# An antibody Fv against a Paenibacillus AraC effector-binding domain

The target was an AraC effector-binding domain-containing protein from Paenibacillus, possibly just one domain of it. The site spanned helices, strands and loops, mixing aromatic side chains with charged ones.

Target sequence: MSELGVKDNTCRVVKRGFSAVGTRHEAKYSEYPTVIPQSFDSLISRMEEIQNRTGEKLALYEPGNYAPDNLGTYYTTAQVTEIGSIPQGMVSQTTPVCTYAVYTHKGEIWKIGDAYGSLNRWIDENGYKHSKGWVVELMDERFNPTSPESELEIYTPIEEK

Starting Fv: VH: EVQLVQSGAEVKKPGASVKVSCKASGYTLTSYSMHWVRQAPGQGLEWIGYIYPSSGETTYRRKFQGRVTMTADTSTSTVYMELSSLRSEDTAVYYCARFSKNFPAFAYWGQGTLVTVSS VL: DVQVTQSPSSLSASVGDRVTITCRSSQSFYYGPWGSFFSWYLHKPGKAPQLLIYEATRRASGVPDRFSGSGSGTDFTLTISSLQPEDFATYYCQQMAGSTVTFGQGTKVEIK

Here is the predicted structure of the unmutated complex.
């Protein structure tokens, strides 16, 4: 996977896993614009407690029915190279290696629905099938939720062809 | 304190253009998109589009593409909306509006600018 | 284009009545964990619109608790539990869908 700020095609395929330490949350999907930033603010205030950080933050989403009133489970985390000691009140997550379709969203966070739509269309148009698994959003220093220059990567699990 | 202050009322003839300004204060203009919404007499609210002042990128509702141009002047913290080839049905109050920080809901509105198109 | 159908277009009610206004979106964004973005506004002649409800259910600052919102799938509801004289206004729902903002057609609430 390229770690560079160089923009490729808007969609690509990557095979990987994620290792993360952070906090687990439940909320209605309609509330995510309020609660996720609050969860990350809390994580950021405790970031120095987490060992082996890569510098990226991850939002990890358990599989679910995304209707607005349904409860979802998400994790706000720091990506780590390996799981060390787990700070009080935090959890670790190590996702299995799987195949993801990846889309780089550029722009304000409230446009992220377009990004998911574009990624799903690309998956269908290229003959891939969705698989059950966690959706992951990866953020680094380029991420700024209100900036048109903001970047984040969406990882949607797919079956290999 | 976020404030959006718009230019004054305009009277225009059919076929002319109008340029409405929206001066922002209390935040950094380039940190947020700026939206425009109008309401014609007896009609509902109608979203026109938005501009990102930092890049100048715009998105317009299809109905207005080809007739609307939005621009920003970051040195004066001001966004402009120009509507061309005016018709009587363009008579409306035009608002600039900004989303809240974390949700696409218009928490901040300008006072509105009445544009009247008549012979 | 996303369409948002608001009903009723108008209603008359007495002070103290419970009022319910509904909106239905022609599209839903269930493609990922982010749901549809839905808000409600109050608009009086000569004033800028006022945000009442955001995130489908949360009251904006200073909004009385007689206003509540709910949502399910593509169906969203604003309820005024006990109508007051100052609630005479036109109400609009708003959805952010794709790259566009769409308002409902409006509901004019008149006090008998």

Numbering runs sequentially along each chain, without an antibody scheme. Binder residues are always labelled heavy or light; unlabelled residues are the target's. Every structure and effect here was predicted, and none was measured.

## Light CDR1 and the target helices

The first candidate carried light W34L. The tryptophan had rested against the target's Pro33, Ile36, Ile109, Ile112 and Tyr116 and hydrogen-bonded to Glu137. Predicted affinity fell sharply, and the starting Fv remained the reference, the best design so far. No reliable pose emerged. Leucine probably lacked the reach this pocket needed, and its side chain could offer Glu137 no hydrogen bond.

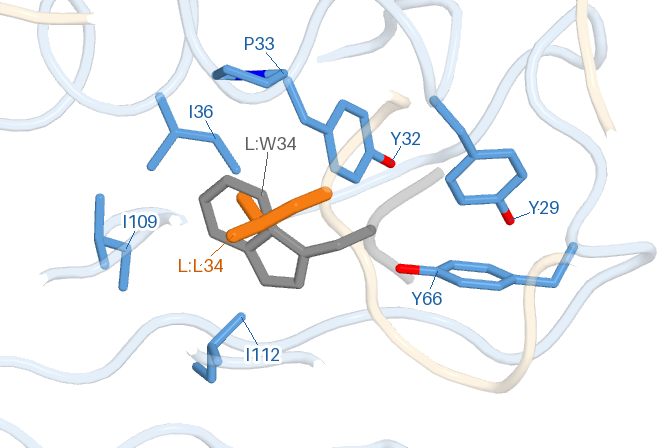
Light W34L, with the old side chain gray, the new one orange and target residues, including Pro33, Ile36 and Ile109, blue. Each close-up shows one of several predicted models, with close polar atoms joined by dashes; only those that persist from model to model count as bonds in the text.

Next, light Y30E and light W34R together replaced a tyrosine lying against Pro68 and that same tryptophan. Computed binding went up, and the pair entered the reference. Light Arg34 kept contact with the target's Pro33, Ile36 and Ile109 and formed a salt bridge with Glu137, while light Glu30 found no steady partner. The charge pair was the likelier source of the gain, although neither mutation was tested alone.

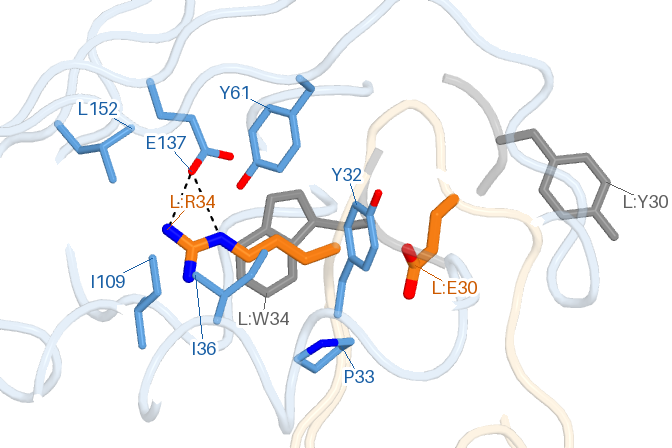
Light W34R and Y30E, shown with target Pro33, Ile36, Ile109 and Glu137.

Light S36N changed a serine that only grazed the target's Pro33. Predicted affinity held about level, so the reference stood. The asparagine was equally peripheral, suggesting that neither side chain contributed much.

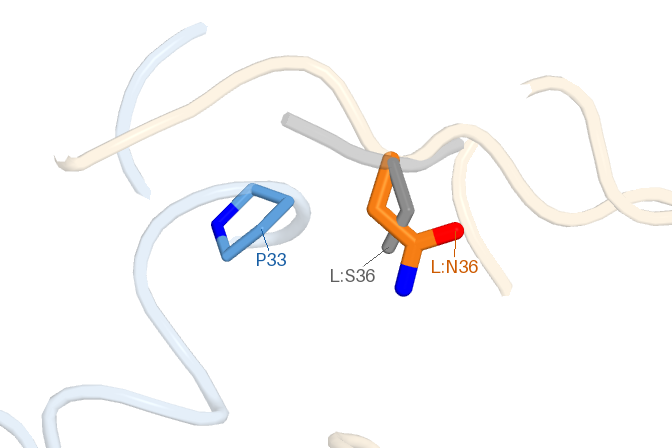
Light S36N beside target Pro33.

## The base of heavy CDR3

Heavy F99P removed a ring that touched Glu108, Trp110 and Thr146. This candidate outperformed the reference in silico and replaced it. The proline retained only Thr146, but new contacts appeared elsewhere, including a hydrogen bond between the backbones of light Gly98 and Trp110. Removing bulk may have let the neighbouring loops settle closer.

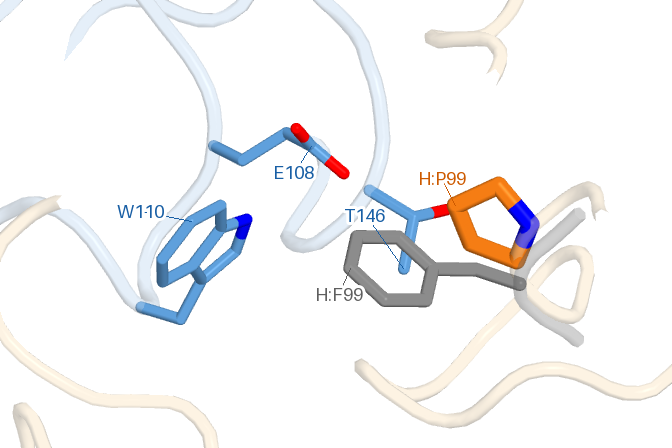
Heavy F99P with target Glu108, Trp110 and Thr146.

## Light CDR1 and the tyrosine cluster

Light P33R replaced a proline nestled against the target's Tyr32, Tyr61 and Tyr116. Predicted affinity rose, and the mutation was carried forward. The arginine kept the first two, gave up Tyr116 and reached Tyr66 and Val135. Its long chain and flat, cationic tip plausibly suited these aromatic surroundings.

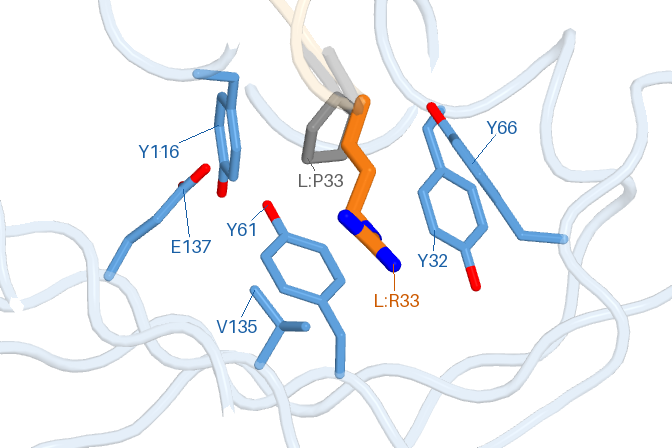
Light P33R among target Tyr32, Tyr61, Tyr66, Tyr116 and Val135.

## Heavy CDR3 and the Thr146 loop

Heavy P104Y altered a proline that contacted Ile109, Trp110 and Thr146. The predicted effect was strongly negative. Tyrosine reached Pro145 but lost Trp110, and the backbone bond from light Gly98 disappeared. The larger ring probably wedged this region apart.

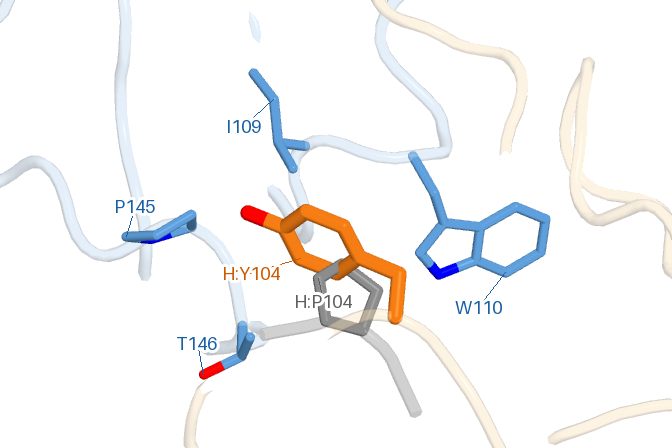
Heavy P104Y with target Ile109, Trp110, Pro145 and Thr146.

Next door, heavy F103S replaced a phenylalanine that merely brushed Thr146. Computed binding went down steeply. Serine brushed it too, but heavy Pro99 and heavy Pro104 both lost contacts. The ring may have supported the loop's shape from within the antibody.

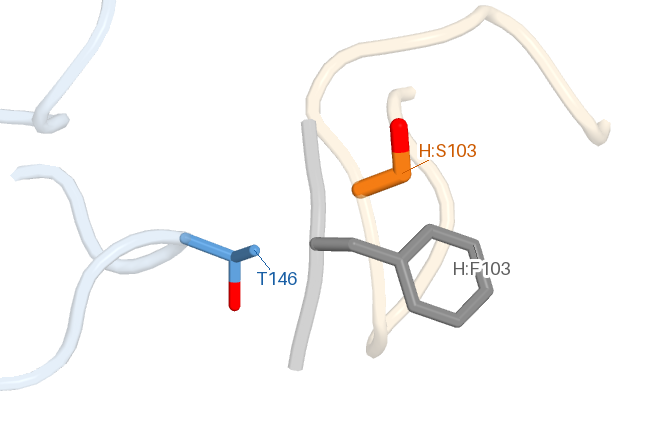
Heavy F103S near target Thr146.

## Around Trp110 and Pro68

Light G35F put a ring on a glycine that had skimmed Ile109, Trp110 and Ile112. The candidate underperformed in silico by a wide margin. Phenylalanine gained packing against Ile112, Gly113 and Tyr116, but heavy Pro104 and light Phe29 lost some of theirs, as though making room had displaced both chains.

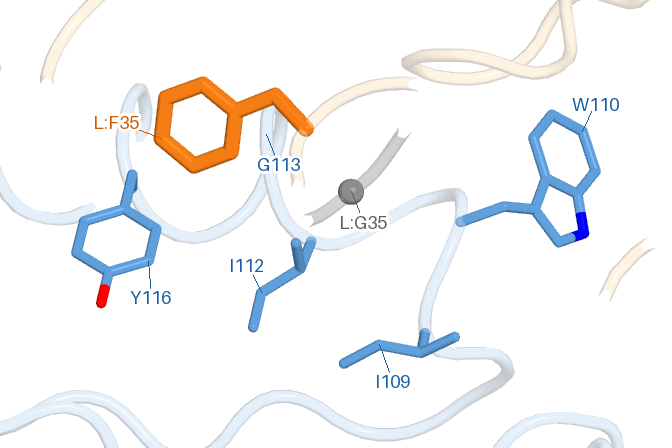
Light G35F with target Ile109, Trp110, Ile112, Gly113 and Tyr116.

Heavy P104S came paired with light F29V. The proline had contacted Ile109, Trp110 and Thr146, and the phenylalanine had covered the target's Tyr29, Tyr66, Ala67 and Pro68. Predicted affinity decreased. Serine kept only Trp110 and valine only Pro68, so lost packing at either position could have been responsible.

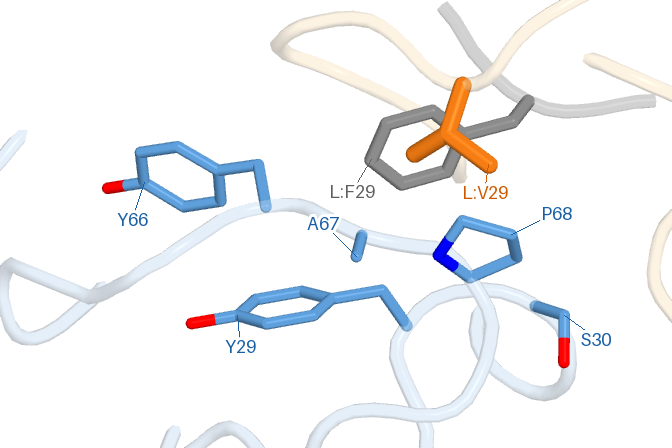
Light F29V with target Tyr29, Tyr66, Ala67 and Pro68.

Light G35A added just a methyl to the glycine beside Ile109, Trp110 and Ile112. Computed binding went down. Alanine made only glancing contacts, and two heavy-chain residues slipped off Thr146. Either space was tight or the loop needed a backbone conformation that glycine adopts more easily.

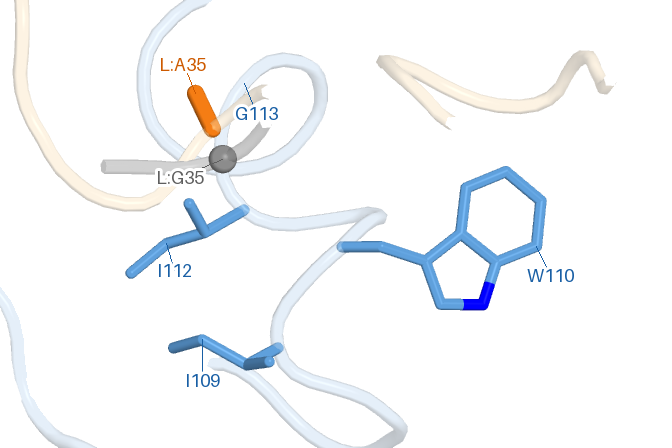
Light G35A with target Ile109, Trp110, Ile112 and Gly113.

## The heavy chain around Glu108 and Lys111

Heavy Y52I removed a tyrosine that hydrogen-bonded to Glu108 and leaned on both it and Pro148. Predicted affinity was essentially unchanged, and the mutation was not kept. Isoleucine held only Pro148, suggesting that this bond to Glu108 was dispensable.

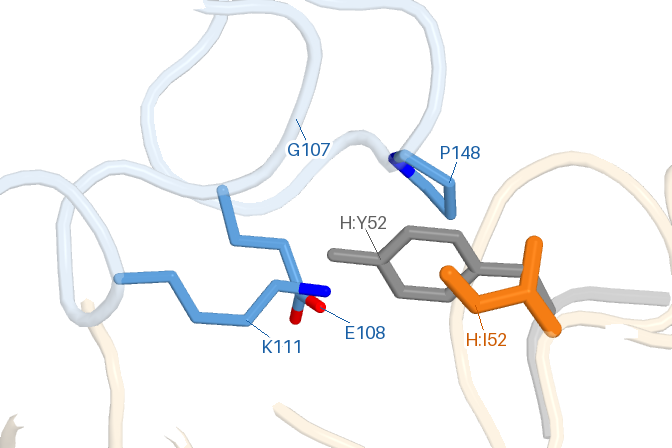
Heavy Y52I with target Glu108, Lys111 and Pro148.

Heavy P99A exchanged the recently introduced proline, which touched Thr146. Computed binding stayed about the same, and proline remained in the reference. Alanine scarcely reached Glu108, so the earlier gain probably came from removing phenylalanine more than from proline's rigidity. Heavy Tyr32 and heavy Pro104 also let go of Thr146, making those losses alone a poor explanation for other candidates' declines.

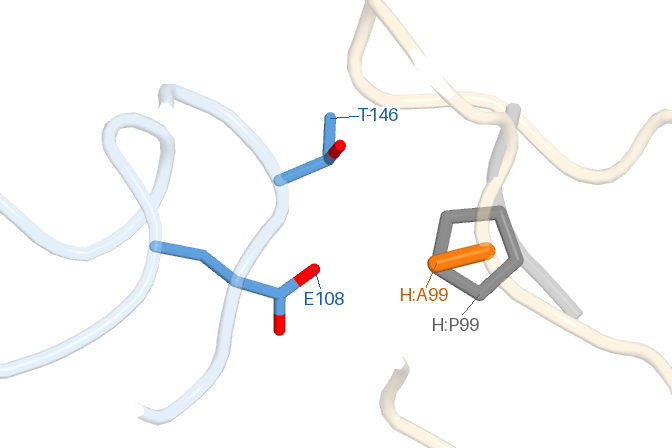
Heavy P99A with target Glu108 and Thr146.

Heavy S33P replaced another hydrogen-bond partner of Glu108. Predicted affinity fell a long way. The bond vanished, heavy Tyr50 left Trp110, and heavy Pro104 left Ile109 and Thr146. Proline may have distorted the backbone as well as removing the hydroxyl.

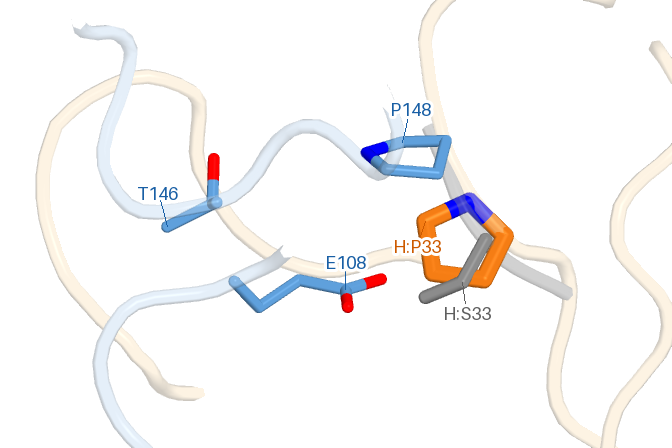
Heavy S33P with target Glu108, Thr146 and Pro148.

Heavy Y50D was combined with light R58W. The tyrosine had lain against Trp110 and Lys111, hydrogen-bonding to the latter; the arginine had touched Gln38 and formed a salt bridge with Asp41. The predicted effect was negative. Aspartate paired with Lys111 but lost Trp110 and sat near the like-charged Glu108, while the tryptophan hardly met Gln38 and lost the Asp41 bridge. Either mutation could have outweighed the new charge pair.

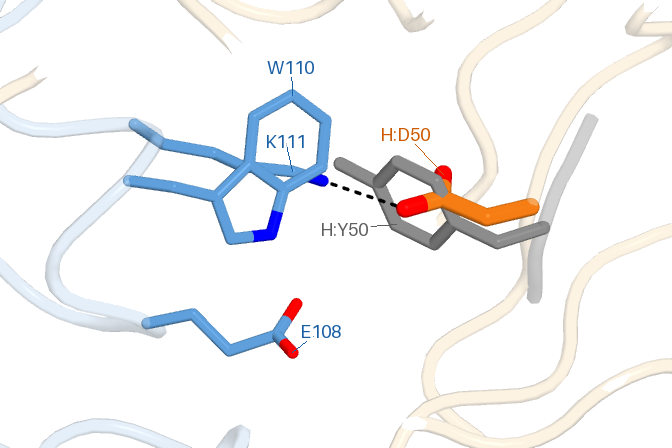
Heavy Y50D with target Glu108, Trp110 and Lys111.

## Loop backbones in heavy CDR3 and light CDR1

Heavy K101L changed a lysine whose backbone hydrogen-bonded to Thr146. Predicted affinity decreased greatly, and the complex could not be modelled with confidence. The contacts did not explain this, since leucine has the same backbone groups.

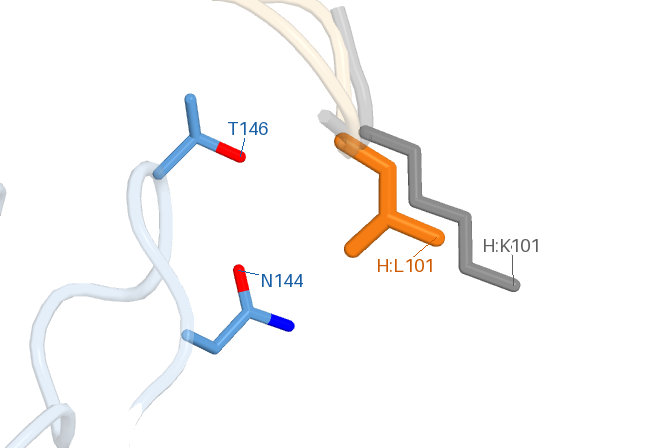
Heavy K101L, laid onto the earlier design's pose, with target Asn144 and Thr146.

Light G35V placed a branched side chain on the glycine bordering Ile109, Trp110 and Ile112. It underperformed the reference in silico. Valine contacted Gly113, but light Phe29 lost Tyr66 and Ala67. As with alanine and phenylalanine, a side chain here seemed to disturb the loop's fit.

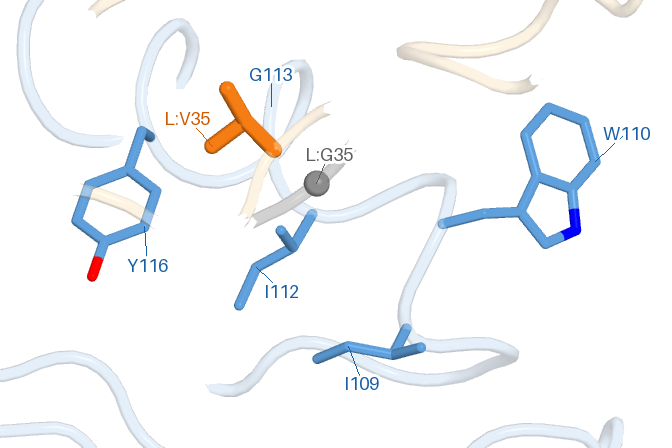
Light G35V with target Ile109, Trp110, Ile112, Gly113 and Tyr116.

## The whole interface

The best design combined light Y30E, light P33R, light W34R and heavy F99P, and its predicted affinity was far above that of the starting Fv.

Final Fv: VH: EVQLVQSGAEVKKPGASVKVSCKASGYTLTSYSMHWVRQAPGQGLEWIGYIYPSSGETTYRRKFQGRVTMTADTSTSTVYMELSSLRSEDTAVYYCARPSKNFPAFAYWGQGTLVTVSS VL: DVQVTQSPSSLSASVGDRVTITCRSSQSFEYGRRGSFFSWYLHKPGKAPQLLIYEATRRASGVPDRFSGSGSGTDFTLTISSLQPEDFATYYCQQMAGSTVTFGQGTKVEIK

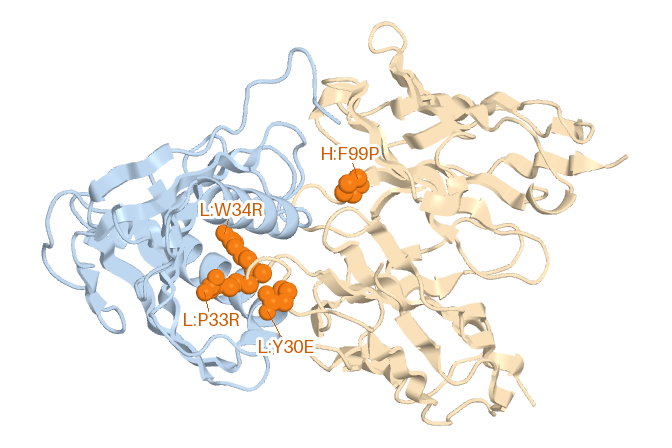
The final complex, with the target pale blue, the binder pale orange and side chains that differ from the start as orange spheres.

The predictions favored long, cationic side chains in light CDR1: light Arg33 among the target's tyrosines and, with the caveat that it arrived in a pair, light Arg34 at Glu137. They also favored a close fit around Trp110, provided by heavy Tyr50, heavy Pro104, light Phe37 and light CDR3, with a small residue at heavy position 99 and heavy Ser33 bonded to Glu108. Light Phe29 and light Arg58 looked worth keeping, though they, like heavy Tyr50, were changed only in double mutants. Heavy position 52 tolerated isoleucine, and light position 36 asparagine.

The predictions disfavored leucine at light position 34, every side chain tried in place of light Gly35, a bulky ring at heavy position 104 and proline at heavy position 33. They also argued for retaining heavy Lys101 and heavy Phe103, whose side chains did little visible work on the target yet were costly to replace.